The target is a CSD (cold-shock domain)-containing protein from Aspergillus, or possibly one domain of it: MPQGVVVFFDPQGYGVISQDSSEQKFPFYGTDIVVGEDEEPSFPHPTTKVQFEVEEQDGQKLAVKIKFIN

The starting binder is a 122-residue nanobody: QVQLQESGGGLVQAGGSLRLSCAASGNISSFSWVGWYRQAPGKERELVAGIYGSGSTYYADSVKGRFTISRDNAKNTVYLQMNSLKPEDTAVYYCAVVPLNPENPGDVREYWGQGTQVTVSS

Here is the predicted structure of the unmutated complex.
């Protein structure tokens, strides 16, 4: 699965993840953050490490199924 | 296309202050994110401080309480006030911006300035 870091997240809009290996940037929406059953929701601050999937919608590549990692 | 110019770097003694400026070729209220980053020789570039389009701010733990990011929309400029400077703050400081792109969010663009040197002597 791709891994990266949050560049920023605007709670009134969307955020951006930078993929570690390619430095490619993907937008993401807060609703695409997946929280585990026993996990408390966290704000995706800049530098937060994540794993994610890339989904193409209408010719745009977005980060989805975003999980925070250590 | 966005062009950025950093200024305000220089040589300062430990405990001193500097104010960095990042002047943009465009309305900075249209940016989702403006970040100040720094890179010391032999180290990876790191985020120091950022400001969201909403005006909310973020600071790295190493600079909290010493650095303040702000913006002046009339001047299309973002500032980094750096107080209580330490030799460890020595680096080239860069500003970077991400414009709003609501019509095509998948076309993420990130623009960088050329950098300004900050040197803090003991």
């Amino acid at each position: 699965m791709p891994q990266g870091v949050v560049v920023f997240f605007d709670p009134q809009g969307y955020g951006v993840i930078s993929q570690d290996s390619s430095e490619q940037k993907f937008p993401f929406y807060g609703t695409d953050i997946v929280v585990g059953e026993d996990e408390e929701p966290s704000f995706p601050h800049p530098t937060t490490k994540v794993q994610f999937e890339v989904e193409e919608q209408d010719g745009q590549k977005l980060a989805v199924k975003i999980k925070f990692i250590n | 296309q966005v062009q950025l110019q950093e200024s305000g770097g220089g040589l300062v003694q430990a405990g001193g202050s500097l104010r960095l400026s990042c002047a943009a070729s465009g309305n900075i209220s249209s940016f989702s994110w403006v970040g100040w980053y720094r890179q010391a020789p032999g180290k990876e570039r790191e985020l120091v401080a950022g400001i969201y389009g909403s005006g909310s701010t973020y600071y790295a733990d190493s600079v909290k309480g010493r650095f303040t990011i702000s913006r002046d929309n009339a001047k299309n400029t973002v500032y980094l006030q750096m107080n209580s400077l330490k030799p460890e703050d020595t680096a080239v400081y860069y500003c970077a911006v991400v414009p709003l792109n609501p019509e095509n969010p998948g076309d993420v663009r990130e623009y960088w300035g050329q950098g300004t040197q900050v040197t803090v002597s003991s």

The site lies mostly on the target's strands, with aromatic F8 and Y14, nonpolar V16 and P27, and charged K25, plus P46 in a loop. The binder's CDR1 and CDR2 sit around target F8 and P46, while CDR3 reaches across to Y14, V16, K25, P27 and Q60. Numbering runs straight along each chain, without an antibody scheme. All structures and outcomes here are computed, and none comes from a binding experiment.

Step 1 makes two swaps in the binder's CDR3, L to S at position 100 and V to I at position 108. L100 only grazes target Y14, whereas V108 rests on V16, K25 and P27. The pair is predicted to be tolerated, with no clear gain, so it is not kept. S100 has no lasting contact, I108 holds V16 and K25, and binder S32 picks up a hydrogen bond to Y14. Isoleucine probably resembles valine enough to do much the same job.

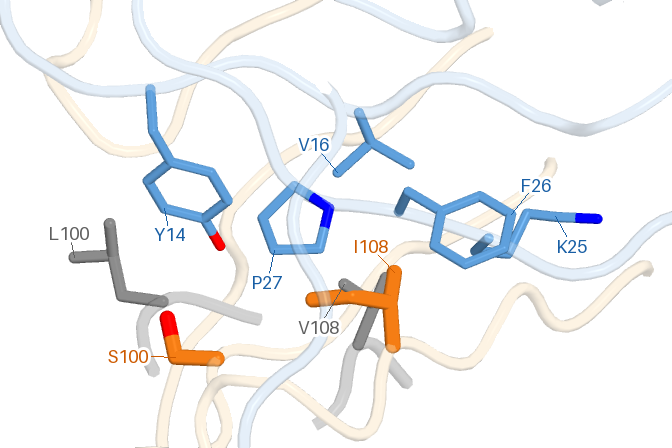
V to I at 108 and L to S at 100, with old side chains gray, new ones orange, and target residues including Y14, V16 and K25 blue. The close-ups each come from a single predicted structure, whose polar contacts are dashed; a bond that most other predictions lack is treated as absent in the text.

Step 2 moves to CDR2, with S to R at position 54 and Y to R at position 58. S54 brushes target Q12, and the Y58 ring lies against H45 and P46. The prediction is that this is severely damaging. The variant cannot be placed reliably on the target, so its contacts are unknown. Losing a ring that suits proline could be responsible, as could adding two long, positive side chains.

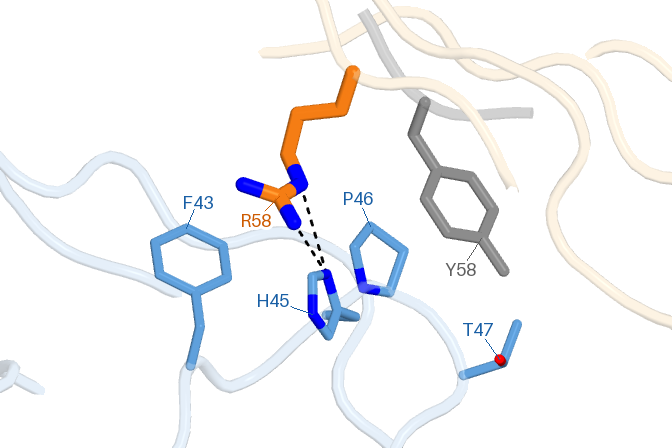
Y to R at 58, near target H45, P46 and T47.

Step 3 tries N to S at position 101 and P to I at position 105, both in CDR3. N101 has a backbone hydrogen bond to target Y14, and P105 sits on Y14 and P27. These swaps come out as tolerated but no better, and are left behind. S101 hardly reaches Y14, but I105 keeps proline's partners and adds Y29. Binder L100 settles onto F8 and Y14, while G106 loses its hydrogen bond to Q60, so added packing may offset lost polar contacts.

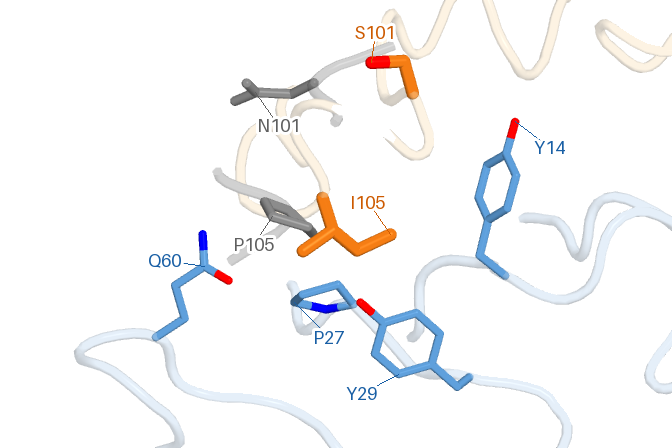
P to I at 105 and N to S at 101, with target Y14, P27, Y29 and Q60.

Step 4 puts acids into CDR2: S to D at position 54, on the fringe of target Q12, and Y to D at position 58, where the ring covers H45 and P46. This is predicted to be damaging, and no dependable pose emerges. Since both charges fare poorly at these positions, the sign of the charge seems less important than losing the original side chains, most plausibly the tyrosine.

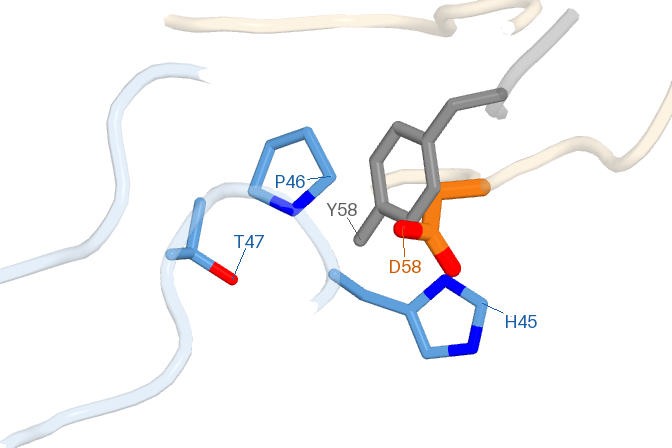
Y to D at 58, beside target H45, P46 and T47.

Step 5 combines Y to D at position 52 in CDR2 with P to L at position 102 in CDR3. Y52 leans on target F8, F9 and P46, while P102 just skims Y14. The modelled effect is neutral, and the starting design stays. D52 lands near the like charge of target D10, and L102 finds no stable partner. New contacts elsewhere, including binder W33 on V7 and S32 with Y14, may compensate. The ring at 52 appears dispensable.

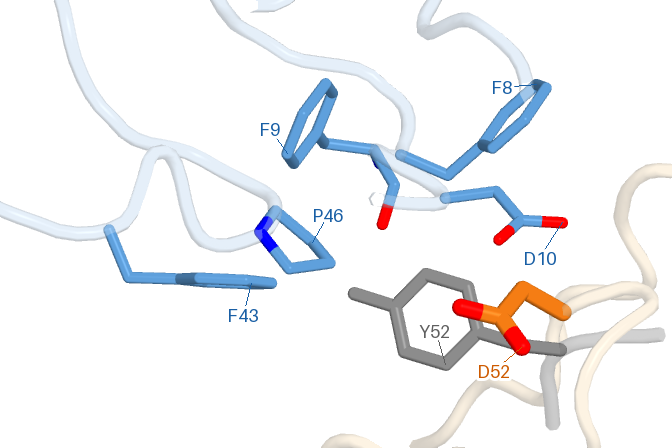
Y to D at 52, among target F8, F9, D10 and P46.

Step 6 changes N to R at position 101 and V to S at position 108. N101 makes its backbone hydrogen bond to target Y14, and V108 covers V16, K25 and P27. Together the swaps are predicted to be damaging. There is no trustworthy pose to inspect, but a small polar serine is a plausible mismatch for that largely nonpolar patch. The arginine may also contribute.

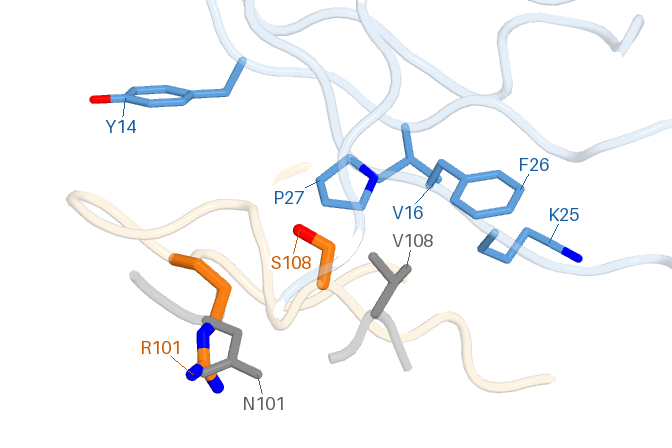
V to S at 108 and N to R at 101, with target Y14, V16, K25 and P27.

Step 7 swaps W to M at position 33 in CDR1 and Y to L at position 58 in CDR2. W33 contacts target F8 and P46, and Y58 contacts H45 and P46. The computed result is damaging, with the binder's placement uncertain. Both replacements are hydrophobic, which suggests that greasiness alone cannot stand in for two flat rings around P46.

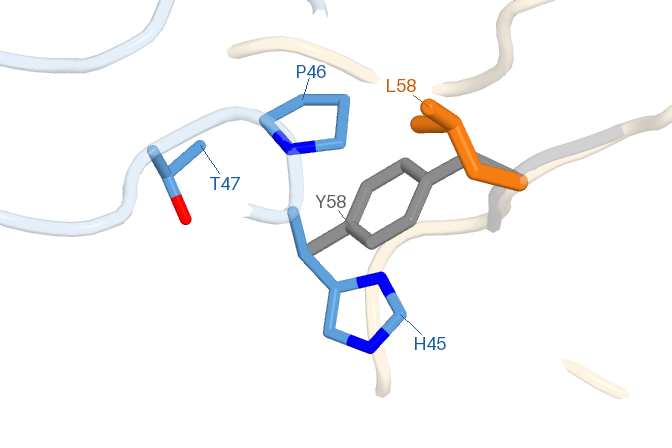
Y to L at 58, with the variant laid onto the earlier design's pose near target H45, P46 and T47.

Step 8 makes Y to Q at position 52 and P to S at position 99 in CDR3. Y52 lies on target F8, F9 and P46, and P99 has only a glancing contact with Y14. The pair is predicted to be strongly advantageous, and this becomes the best design so far, carrying both swaps forward. Q52 still meets F8 and adds a hydrogen bond to the backbone of F9, while S99 has no persistent contact. Binder F31 gains D10 and Q12, and W33 gains V7, although a few contacts go, including V108 on K25. Glutamine probably suits this spot by combining packing with an amide that can reach exposed backbone. Removing the proline could also reshape CDR3, so neither swap gets sole credit.

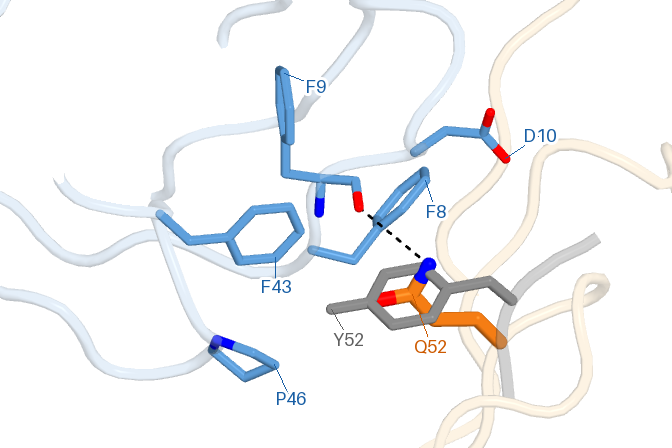
Y to Q at 52, with target F8, F9, D10 and P46.

Step 9 applies Q to Y at position 52 and V to L at position 98 in CDR3. Q52 engages target F8 and the F9 backbone, and V98 now rests on V7 and V16. Relative to the step 8 design, this is predicted to be highly damaging. Y52 contacts F8, F9 and D10 without the hydrogen bond, L98 adds F8, and the recent gains at binder F31 and W33 disappear. S99 is still present, so the result hints that glutamine matters, though the bulkier leucine could share the blame.

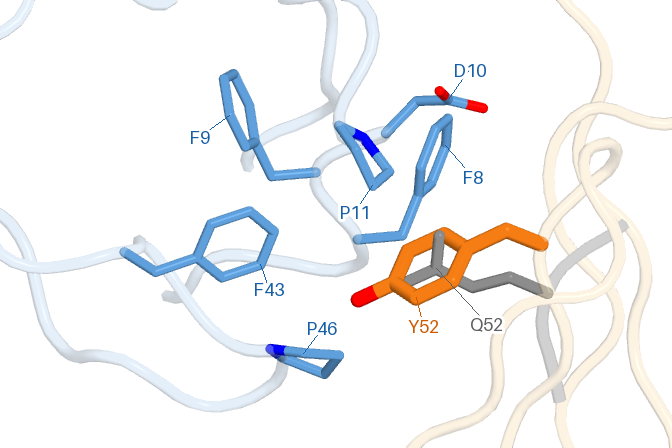
Q to Y at 52, next to target F8, F9, D10 and P46.

Step 10 tries V to Y at position 108 and E to T at position 110 in CDR3. V108 sits on target V16 and P27, while E110 lies along K25 and forms a salt bridge with it. The calculation finds this very damaging and yields no credible pose. Threonine cannot supply the negative charge, and tyrosine may be too large for the patch, so either could explain it.

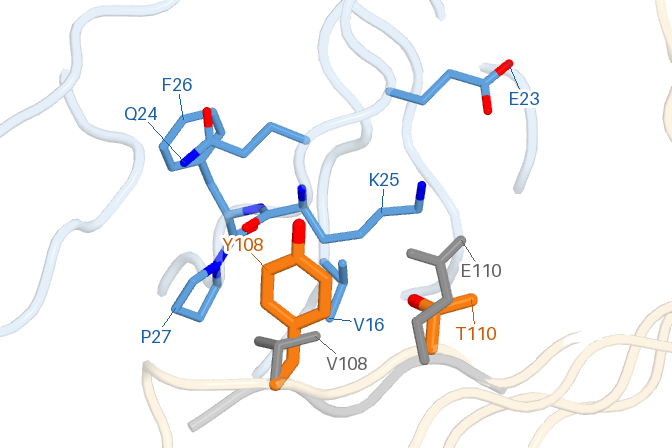
V to Y at 108 and E to T at 110, with the variant overlaid on the earlier design's pose by target V16, K25 and P27.

Step 11 introduces W to R at position 33 and G to T at position 106 in CDR3. W33 spans target V7, F8 and P46, and G106 lightly brushes P27 and Q60. This is predicted to be severely damaging. No reliable complex is available, but charge against a nonpolar surface is a likely cost, and threonine may restrict a loop shape that glycine allows.

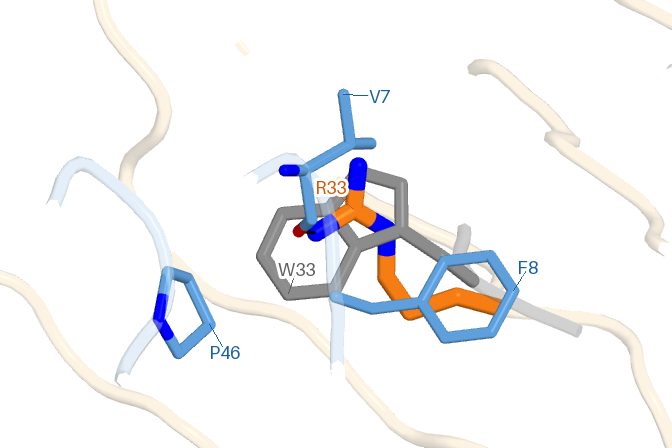
W to R at 33, with target V7, F8 and P46.

Step 12 pairs F to L at position 31 in CDR1 with L to P at position 100. In the best design so far, F31 lies against target D10 and Q12, and L100 against F8 and Y14. The swaps are computed to be damaging. L31 merely grazes F8, and P100 keeps only Y14. Thinner packing at both positions, or proline's constraint on the backbone, probably outweighs new contacts from binder N104 and V108.

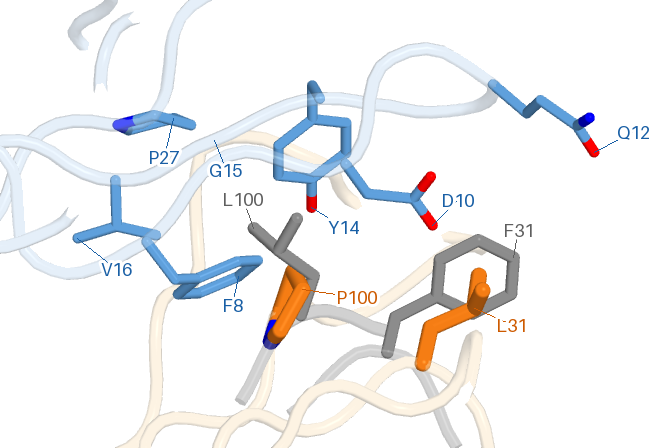
L to P at 100 and F to L at 31, near target F8, D10, Q12 and Y14.

Step 13 makes Q to N at position 52 and G to A at position 106. Q52 touches target F8 and bonds to the F9 backbone, while G106 is just within reach of P27 and Q60. The predicted effect is damaging. N52 keeps the hydrogen bond but loses F8, and binder F31 and W33 give up their step 8 gains. A106 gains a backbone hydrogen bond to Q60, and binder S54 bonds to D10. The extra hydrogen bonds apparently do not repay the lost packing, and asparagine may be too short to do both of glutamine's jobs.

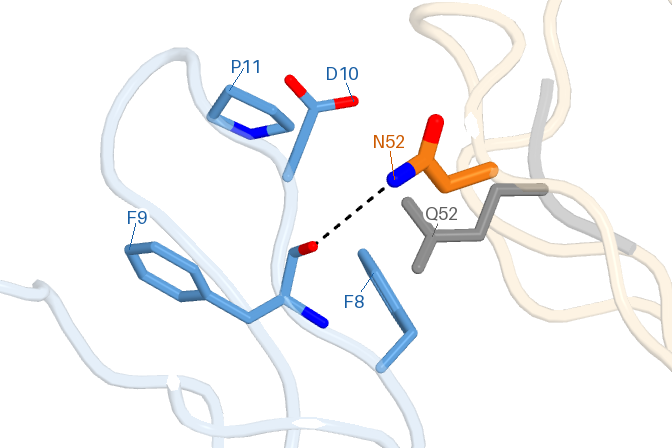
Q to N at 52, alongside target F8, F9, D10 and P11.

Step 14 changes W to L at position 33 and V to I at position 98. W33 covers target V7, F8 and P46, and V98 meets V7 and V16. The pair is predicted to be tolerated, without enough difference to adopt it. L33 retains only F8, I98 keeps both partners, and binder V108 regains K25. A smaller hydrophobe can evidently serve at 33 here, at least with Y58 in place.

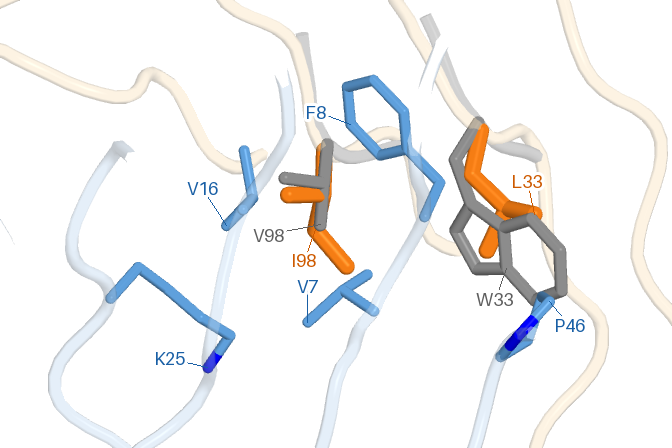
V to I at 98 and W to L at 33, with target V7, F8, V16 and P46.

Step 15 swaps V to L at position 108 and E to D at position 110. V108 contacts target V16 and P27, and E110 pairs with K25. This is predicted to be advantageous, and both swaps join the best design so far. L108 reaches V16, K25 and P27 together, while D110 preserves the salt bridge. Binder S32 gains F8 and P105 gains P27, though F31 leaves D10 and Q12 and V98 leaves V7. A longer hydrophobe beside a shorter acid may fit more snugly around K25, but their effects cannot be separated.

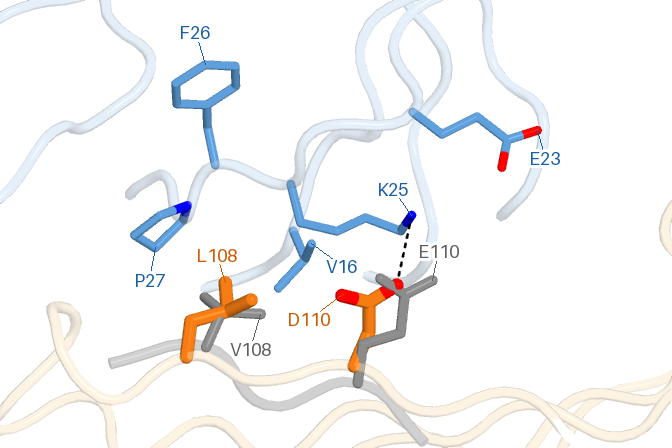
V to L at 108 and E to D at 110, by target V16, E23, K25 and P27.

Step 16 tries V to T at position 98 and L to V at position 100. In the updated design, V98 touches target F8, and L100 lies over Y14 and P27. The swaps are predicted to be damaging and are dropped. T98 contacts F8 and V16, and V100 contacts F8, Y14 and V16. The contacts alone do not explain the decline, though losing P27 or placing a hydroxyl on a nonpolar surface might.

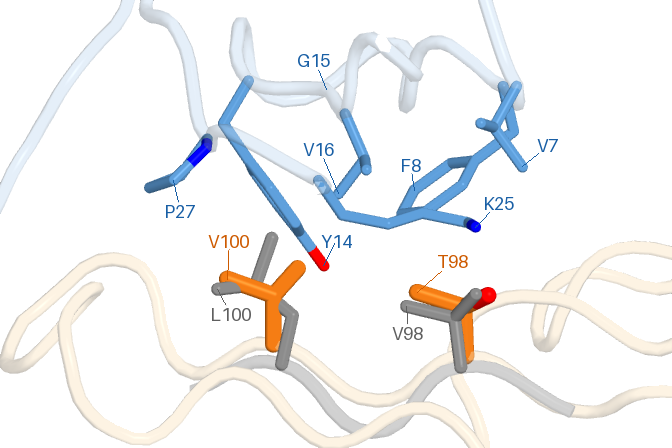
L to V at 100 and V to T at 98, with target F8, Y14, V16 and P27.

The best design overall comes from step 15 and carries Q52, S99, L108 and D110: QVQLQESGGGLVQAGGSLRLSCAASGNISSFSWVGWYRQAPGKERELVAGIQGSGSTYYADSVKGRFTISRDNAKNTVYLQMNSLKPEDTAVYYCAVVSLNPENPGDLRDYWGQGTQVTVSS

It is predicted to be a large improvement on the start, with moderate confidence in the modelled interface.

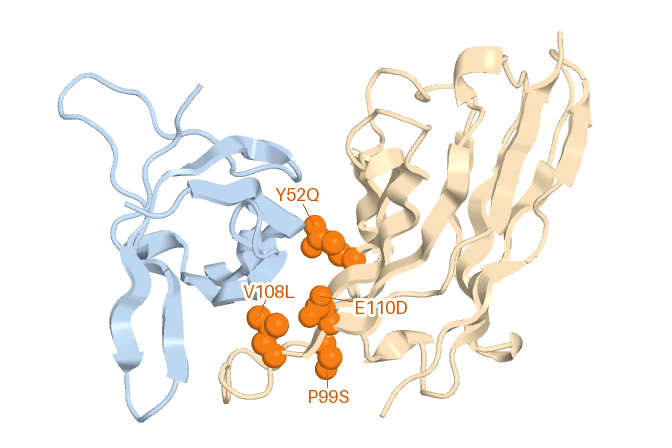
The whole final complex, with the target pale blue, the binder pale orange and side chains that differ from the start as orange spheres.

The predictions favor a binder that covers this target's nonpolar face and adds a few well-placed polar contacts. Binder S32, W33, Q52 and V98 surround target F8, W33 and Y58 cover P46, and L100, P102, P105 and L108 spread over Y14, V16 and P27. Binder D110 and framework R45 form salt bridges with target K25 and E23, respectively, and N104 hydrogen bonds to Q60.

At binder position 52 they favor glutamine, although its hydrogen bond to F9 is not evident in the final model. They also favor a hydrophobe at 33, tyrosine at 58, valine or isoleucine at 98, and a medium aliphatic residue at 108 beside an acid at 110. Because every swap came with a partner, the cautions are inferences: avoid charge at 33 or at 54 and 58, serine or tyrosine at 108, losing the acid that faces K25, and trading nonpolar packing for extra hydrogen bonds.